# Binding a bacterial PqqD family protein with a nanobody: substitutions across CDR1, CDR2 and CDR3

## The problem posed by this site

The target is a bacterial PqqD family protein, and the site on it mixes two kinds of surface. One is a strand, roughly E38 to D44, whose backbone can pair with a strand from a binder. The other is helical, where greasy residues such as V46, I50, V82, C85 and L89 lie among charged ones: acidic D81, E84 and D92, and basic R91. A binder has to match the strand, cover greasy surface and put the right charge in the right place. Nothing here was measured in a laboratory: the structures and the binding outcomes are all computational predictions.

Target sequence: MKLRWPLRRRTQGSYVRSSDVSVARHGDRVVLMDLAGEQFYSLDQVAGRIWDLLAEPATPAALAERIAEEFDAPVETIRGDVAECLAGLERDGLVRAR

The binder is a nanobody, numbered sequentially along the chain shown.

Starting binder sequence: EVQLVESGGGLVQAGGSLRLSCAASGSIGRLIDRRWYRQAPGKQRELVASILLAGIIRYVDSVKGRFTISRDNAENTLYLQMNSLKPEDTAVYYCWDSEDVYGTNAYWGQGTQVTVSS

In silico complex, binder last:
Amino acid sequence: MKLRWPLRRRTQGSYVRSSDVSVARHGDRVVLMDLAGEQFYSLDQVAGRIWDLLAEPATPAALAERIAEEFDAPVETIRGDVAECLAGLERDGLVRAR
Amino acid sequence: EVQLVESGGGLVQAGGSLRLSCAASGSIGRLIDRRWYRQAPGKQRELVASILLAGIIRYVDSVKGRFTISRDNAENTLYLQMNSLKPEDTAVYYCWDSEDVYGTNAYWGQGTQVTVSS
């Protein structure tokens, strides 16, 4: 195994769901509640699907590939949406990079 | 420079409804994170709801099911639909917008008063 300095790991890392999040569904929407218990999150269809795909660790690239198979949109748009969604989820402690 | 102007506040009876609007104008980039905050007399400003461009909506527990945040990107306008209002919702409501998820380039509105009488 070839060790590389941290910058390469950060750019290639997987994302995982935080263990401190409760999940429910209301219709087509994924609803999350953090363990601090004080905030609720409603995810739209694409964000909810990204959350579902994170049942297993996944890289942004792998997520974008799966979303591109399921949604009729330009691949560059999908990559951007995935990146923004992951950044938002990570800021709020709902996912983390590994 | 971006300016945010709230409107729609006022006096309403408990159980009533109000719809707040926040119009953004000026040199607007992408508004990634848009939020409503409120400040009651003698209390610190608190988050009420936020909506990210990436389709993530957040509410504080005390307003869940009663308030709905939404945005109109073509008009650069943020909304807060407030139903089933309670006296505890009495506050000055502020719009907050950011061009990134970390809030490093963010703007505040002047606030609009909401008063809920019992």

In the starting model, the binder's CDR2 ran beside the target strand, with backbone hydrogen bonds from G55 to D44, I57 to S42, Y59 to F40 and D61 to E38. Around this ladder, binder R30 paired with target E84, D33 with R91, and R58 with D92. Binder L52, A54 and I56 lay against the helices. Each trial below was compared with the current lead, the best design up to that point.

## Trial 1: Y59T

Binder Y59 sits in CDR2, where its backbone hydrogen-bonded to target F40. The substitution replaced a large aromatic side chain with a small polar one.

With Y59T, binding was predicted to come out stronger than for the current lead, so T59 was carried forward. The backbone bond to F40 remained, and the contacts do not explain the gain.

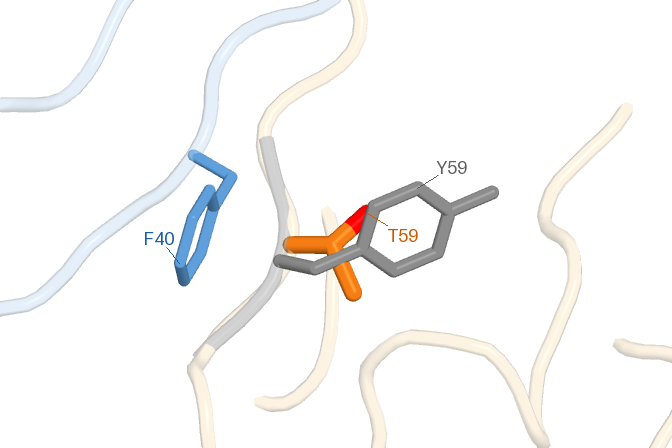
Close-up of Y59T beside target F40, with the old side chain in gray, the new one in orange and the target's residue in blue. Here and below, any dashes link polar atoms that lie close in one sampled model; the description keeps to bonds found in a majority of the models.

## Trial 2: A54D

Binder A54, also in CDR2, rested its small side chain against target E84 and C85. The substitution introduced a negative charge there.

Engagement of the target by the A54D variant was predicted to wane, and by a wide margin; A54 stayed. The model no longer placed the variant on the target with any confidence, so no new contacts can be read. Repulsion between the new aspartate and acidic E84 is a likely reason.

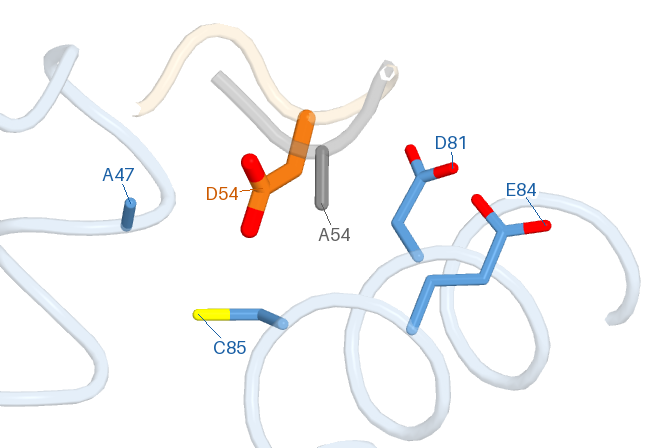
A54D laid onto the earlier design's pose, with target D81, E84 and C85 among the residues drawn.

## Trial 3: R58K

Binder R58 in CDR2 lay against target Q39 and Y41 and formed a salt bridge with D92, though it also sat near the like charge of R91. Lysine keeps the positive charge on a differently shaped side chain.

What R58K did, basically, was boost predicted binding, and K58 joined T59 in the current lead. The lysine kept all of these contacts, including the salt bridge and the proximity to R91. They show why the swap could be tolerated, but not why it was an improvement.

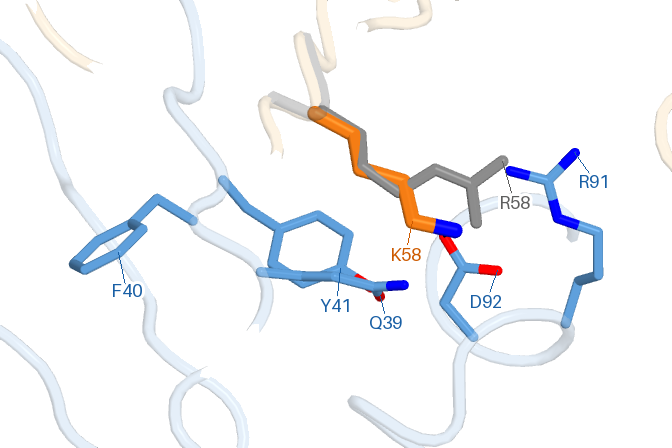
Close-up of R58K with target Q39, Y41, R91 and D92 among the residues drawn.

## Trial 4: R30L

Binder R30 in CDR1 made a salt bridge with target E84. Leucine is greasy and carries no charge.

The entry for R30L, binder against the target: a predicted regression from the current lead, which kept R30. Leucine found no steady partner on the target. Nearby, binder I32 moved against E84 and the backbone of A54 hydrogen-bonded to it, but this did not make up the difference. Losing a positive charge opposite an acidic residue probably accounts for the setback.

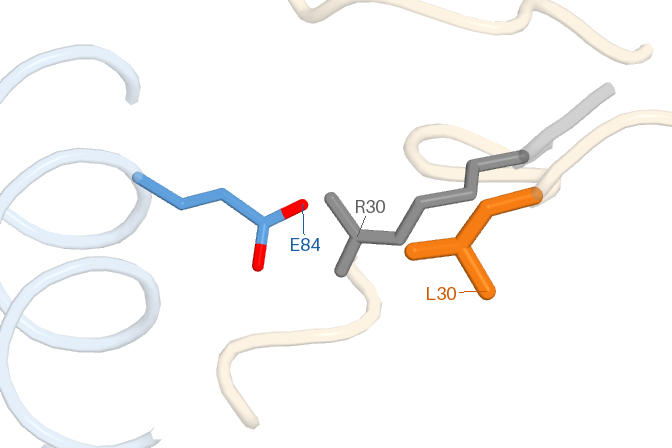
Close-up of R30L beside target E84.

## Trial 5: I57L

Binder I57 is part of the CDR2 ladder, its backbone hydrogen-bonded to target S42. Leucine has the same atoms as isoleucine, branched differently.

I57L vs. the current lead, in predicted binding: a large advantage to the current lead, and I57 stayed. The backbone bond to S42 was still present in the variant, so the listed contacts give no reason for so large a drop.

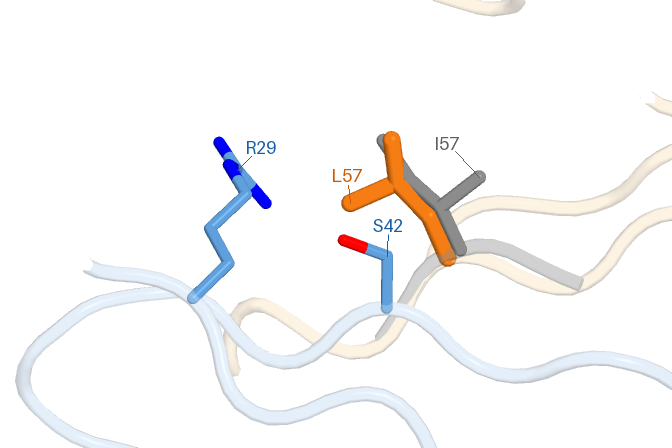
Close-up of I57L with target R29 and S42.

## Trial 6: L52S

Binder L52, at the start of the CDR2 contact region, touched target G88 and R91 only lightly. Serine is smaller and polar.

Had L52S gone ahead, the current lead was predicted to remain much the better binder of the target. L52 was therefore kept. The variant had no reliably predicted placement, so its contacts cannot be compared. Loss of leucine's greasy bulk is a plausible cause, although the light contacts alone would not have suggested so large an effect.

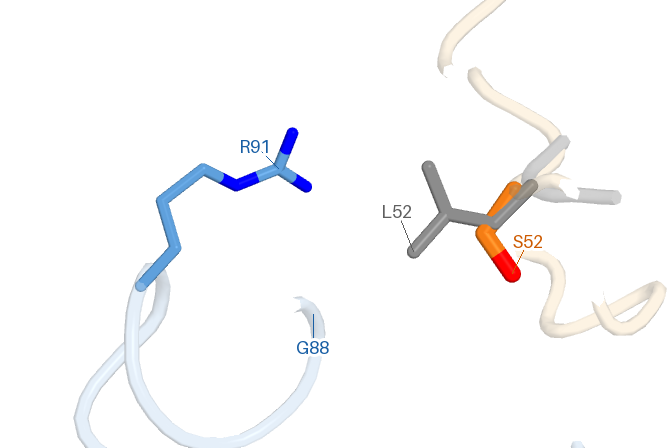
L52S laid onto the earlier design's pose, with target G88 and R91.

## Trial 7: L52P

The same leucine, with the same light touch on target G88 and R91, was next replaced by proline, which is less bulky and restricts the backbone.

With L52P, binding was predicted to come out far weaker than for the current lead, and L52 stayed again. Here too, confidence in the docked arrangement was lost. Proline, like serine, fails to restore leucine's full greasy side chain; its rigidity may also have mattered.

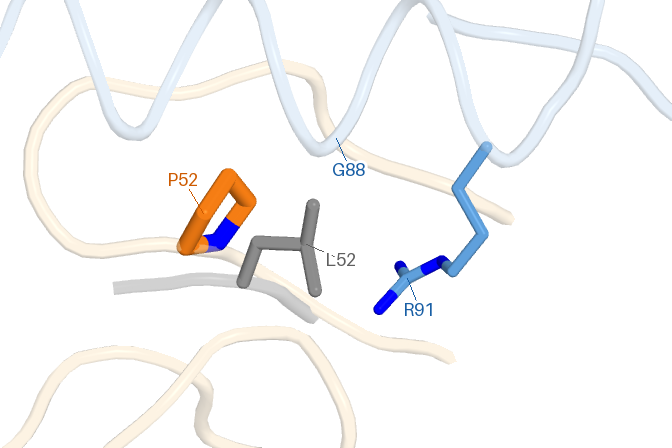
Close-up of L52P with target G88 and R91.

## Trial 8: G55W

Binder G55 in CDR2 had no side chain to offer; its contribution was a backbone hydrogen bond to target D44. Tryptophan adds the largest aromatic side chain.

Engagement of the target by the G55W variant was predicted to intensify greatly, and W55 joined K58 and T59 in the current lead. The bond to D44 survived, while the new ring lay against D44, V46, I50, D81, V82 and C85. Around it, binder R30 switched its salt bridge from E84 to D81, I32 packed against E84 and L53 against D81, while A54 lost its contacts with E84 and C85. The likely main reason is the broad greasy surface that tryptophan covers.

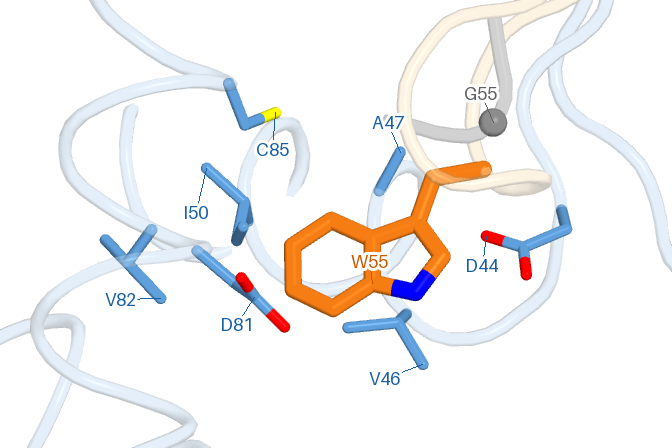
Close-up of G55W with target D44, V46, I50, D81, V82 and C85 among the residues drawn.

## Trial 9: Y102R

Binder Y102 in CDR3 leaned on target R9 and A87. Arginine exchanges the aromatic ring for a long, positively charged chain.

What Y102R did, basically, was leave predicted binding about as it was, and Y102 was retained. The arginine held no steady contact with the target. The tyrosine's own contacts therefore seem to have added little, at least when a long side chain replaced it.

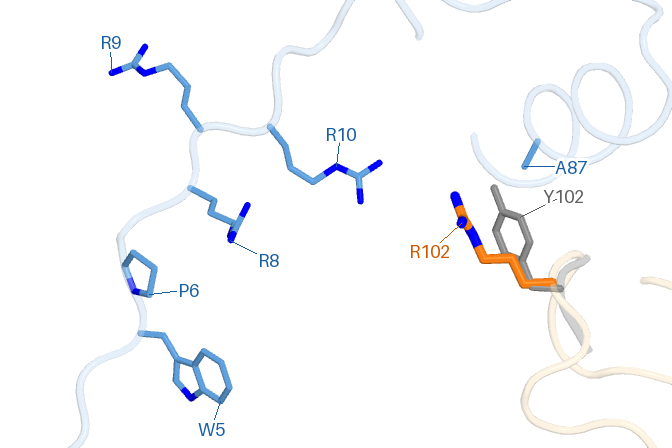
Close-up of Y102R with target R8, R9 and A87 among the residues drawn.

## Trial 10: D33W

Binder D33 in CDR1 formed a salt bridge with target R91. Tryptophan brings a large ring but no charge.

The entry for D33W, binder against the target: a large predicted regression from the current lead, so D33 stayed. W33 did lie against R91, but the salt bridge was gone. Elsewhere, K58 lost a hydrogen bond to Q39, and the backbone of V101 lost one to E84. The missing negative charge is a probable contributor.

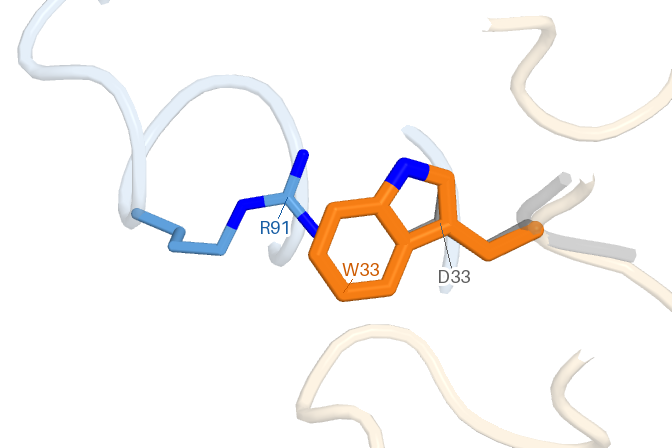
Close-up of D33W beside target R91.

## Trial 11: L53V

Binder L53 in CDR2 packed against target D81, E84 and C85. Valine is also greasy, but shorter.

L53V vs. the current lead, in predicted binding: roughly a tie, with L53 kept. Valine only grazed the same three residues. Binder L52 gained packing on G88, while V101 and Y102 gave up contacts with the helix. This leucine's extra reach appears to matter little.

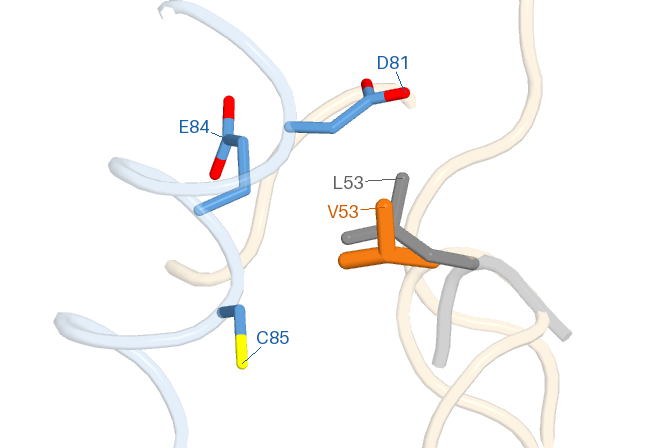
Close-up of L53V with target D81, E84 and C85.

## Trial 12: I57Q

The trials returned to binder I57, whose backbone bonded to target S42. Glutamine is polar and can form hydrogen bonds through its side chain.

Had I57Q gone ahead, the current lead was predicted to be about matched as a binder of the target; I57 remained. The backbone bond held, and the glutamine added a hydrogen bond to R29. That bond may have offset the loss of a greasy side chain, but it does not explain why leucine had fared so badly here.

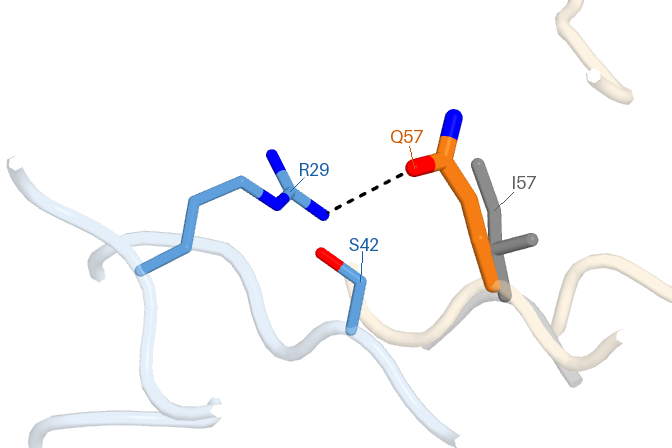
Close-up of I57Q with target R29 and S42.

## Trial 13: D33E

Binder D33, still paired with target R91, was replaced by glutamate, which has the same charge on a longer side chain.

With D33E, binding was predicted to come out about equal to the current lead, and D33 was kept. E33 preserved the salt bridge with R91, while K58 lost its hydrogen bond to Q39. Set beside D33W, this suggests that the negative charge matters more than the exact length.

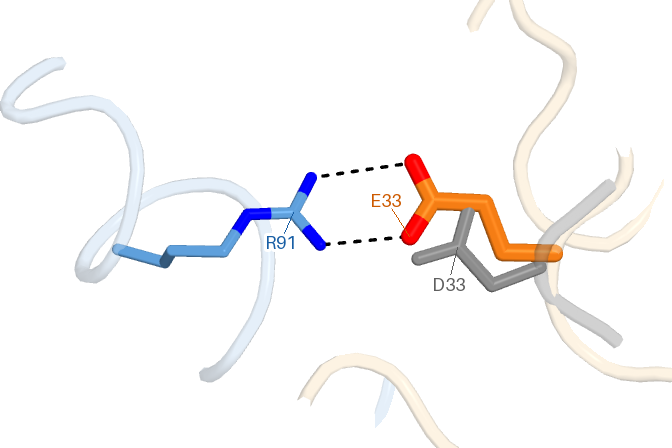
Close-up of D33E beside target R91.

## Trial 14: L53G

Binder L53, in contact with target D81, E84 and C85, was this time reduced to glycine, removing the side chain altogether.

Engagement of the target by the L53G variant was predicted to persist essentially unchanged, and L53 stayed. G53 made no lasting contact. R30 bridged to E84, and W55 touched E84 but gave up V46, I50 and V82. Such rearrangement may have compensated for the missing side chain.

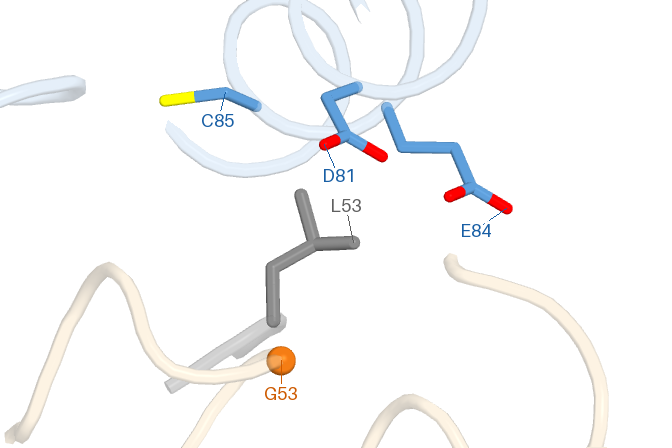
Close-up of L53G with target D81, E84 and C85.

## Trial 15: L52N

Binder L52, now lightly touching target E84, C85 and G88, was replaced by asparagine, which is polar and uncharged.

What L52N did, basically, was reduce predicted binding, and severely; L52 was retained. Once more the model could not settle on a trustworthy arrangement. Like serine and proline, asparagine lacks leucine's greasy bulk, which remains the likeliest common thread.

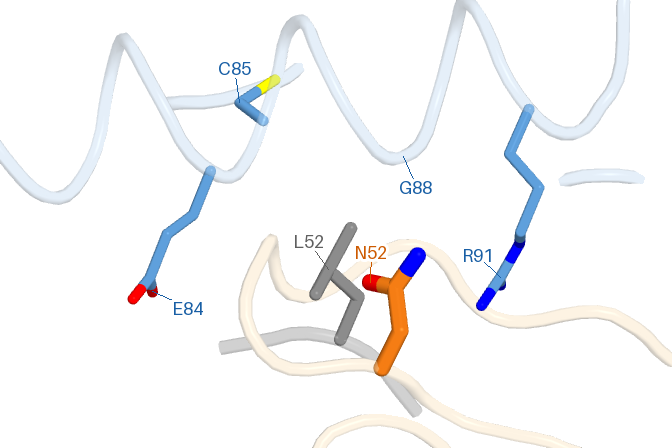
Close-up of L52N with target E84, C85, G88 and R91.

## Trial 16: Y102G

Binder Y102, against target R9 and A87, was replaced by glycine, leaving no side chain.

The entry for Y102G, binder against the target: a predicted regression from the current lead, which kept Y102. G102 only skimmed R91. The D33 salt bridge with R91 disappeared, as did I56's packing on Y41. Those losses elsewhere may explain the decline better than the tyrosine's own contacts, since arginine had also lost them without penalty.

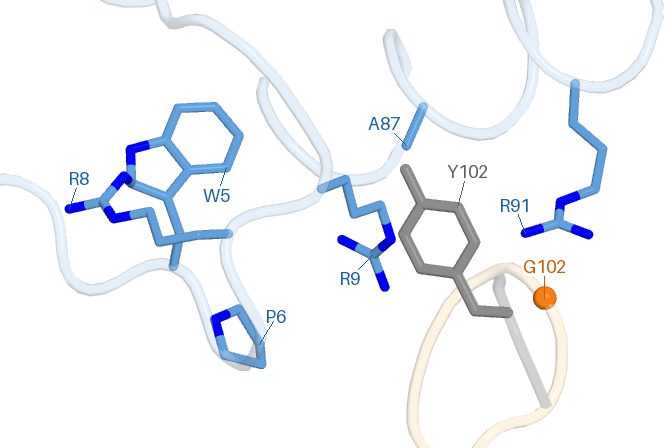
Close-up of Y102G with target R9, A87 and R91 among the residues drawn.

## Trial 17: Y102L

Finally, the same tyrosine, resting on target R9 and A87, was replaced by leucine, which is greasy but not aromatic.

Y102L vs. the current lead, in predicted binding: about a tie, so Y102 was left in place. Leucine made no steady contact, and V101 lost its packing on E84 and G88. An aromatic ring does not seem to be required here.

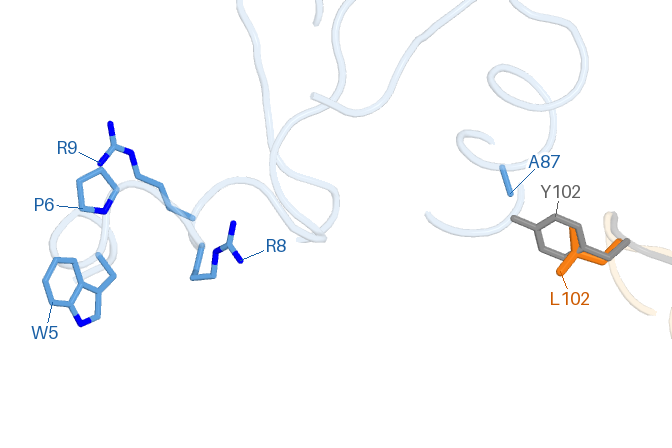
Close-up of Y102L with target R9 and A87 among the residues drawn.

## The final design

The overall best was the lead set by G55W, carrying Y59T, R58K and G55W together. Its predicted binding was far stronger than that of the starting design, and its interface was modelled with confidence.

Final binder sequence: EVQLVESGGGLVQAGGSLRLSCAASGSIGRLIDRRWYRQAPGKQRELVASILLAWIIKTVDSVKGRFTISRDNAENTLYLQMNSLKPEDTAVYYCWDSEDVYGTNAYWGQGTQVTVSS

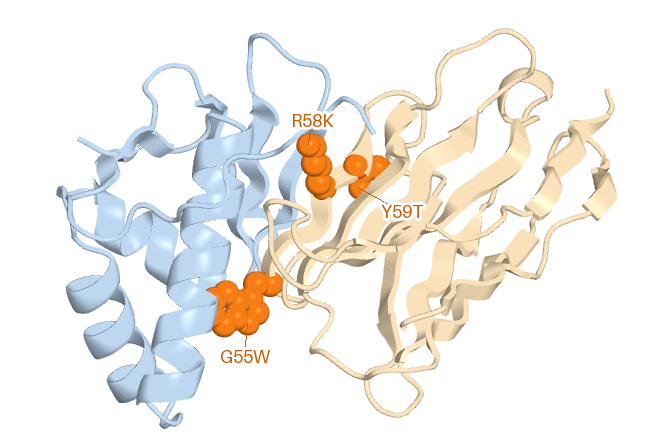
The whole final complex, with the target in pale blue, the binder in pale orange and the side chains that differ from the start shown as orange spheres.

## What this target wants from a binder

The predictions favor a CDR2 strand that pairs with the target's E38 to D44 strand through the backbone at binder positions 55, 57, 59 and 61. Keeping those bonds is not enough, however: I57L kept its bond and still fell far behind. At 57, isoleucine or glutamine is favored over leucine, for reasons the contacts leave open. Threonine is favored over tyrosine at 59, also without a clear explanation.

Position 55 offers the clearest opportunity. A large aromatic side chain there can cover V46, I50, V82 and C85, although tryptophan was the only replacement tried. Position 52 calls for leucine: serine, proline and asparagine were all predicted to be far worse. Position 54 should stay small and uncharged, since an acid there would face E84.

Charge should complement the target. The predictions favor arginine over leucine at 30, near D81 and E84; an acid at 33, opposite R91, where aspartate and glutamate came out alike; and a basic residue at 58, near D92, with lysine ahead of arginine.

Positions 53 and 102 are more forgiving. Valine and even glycine were tolerated at 53. At 102, arginine and leucine matched tyrosine, but glycine is best avoided. The binder's I56, D61, K64 and V101 also touch the target in the final model, but they were never varied, so how much they matter remains open.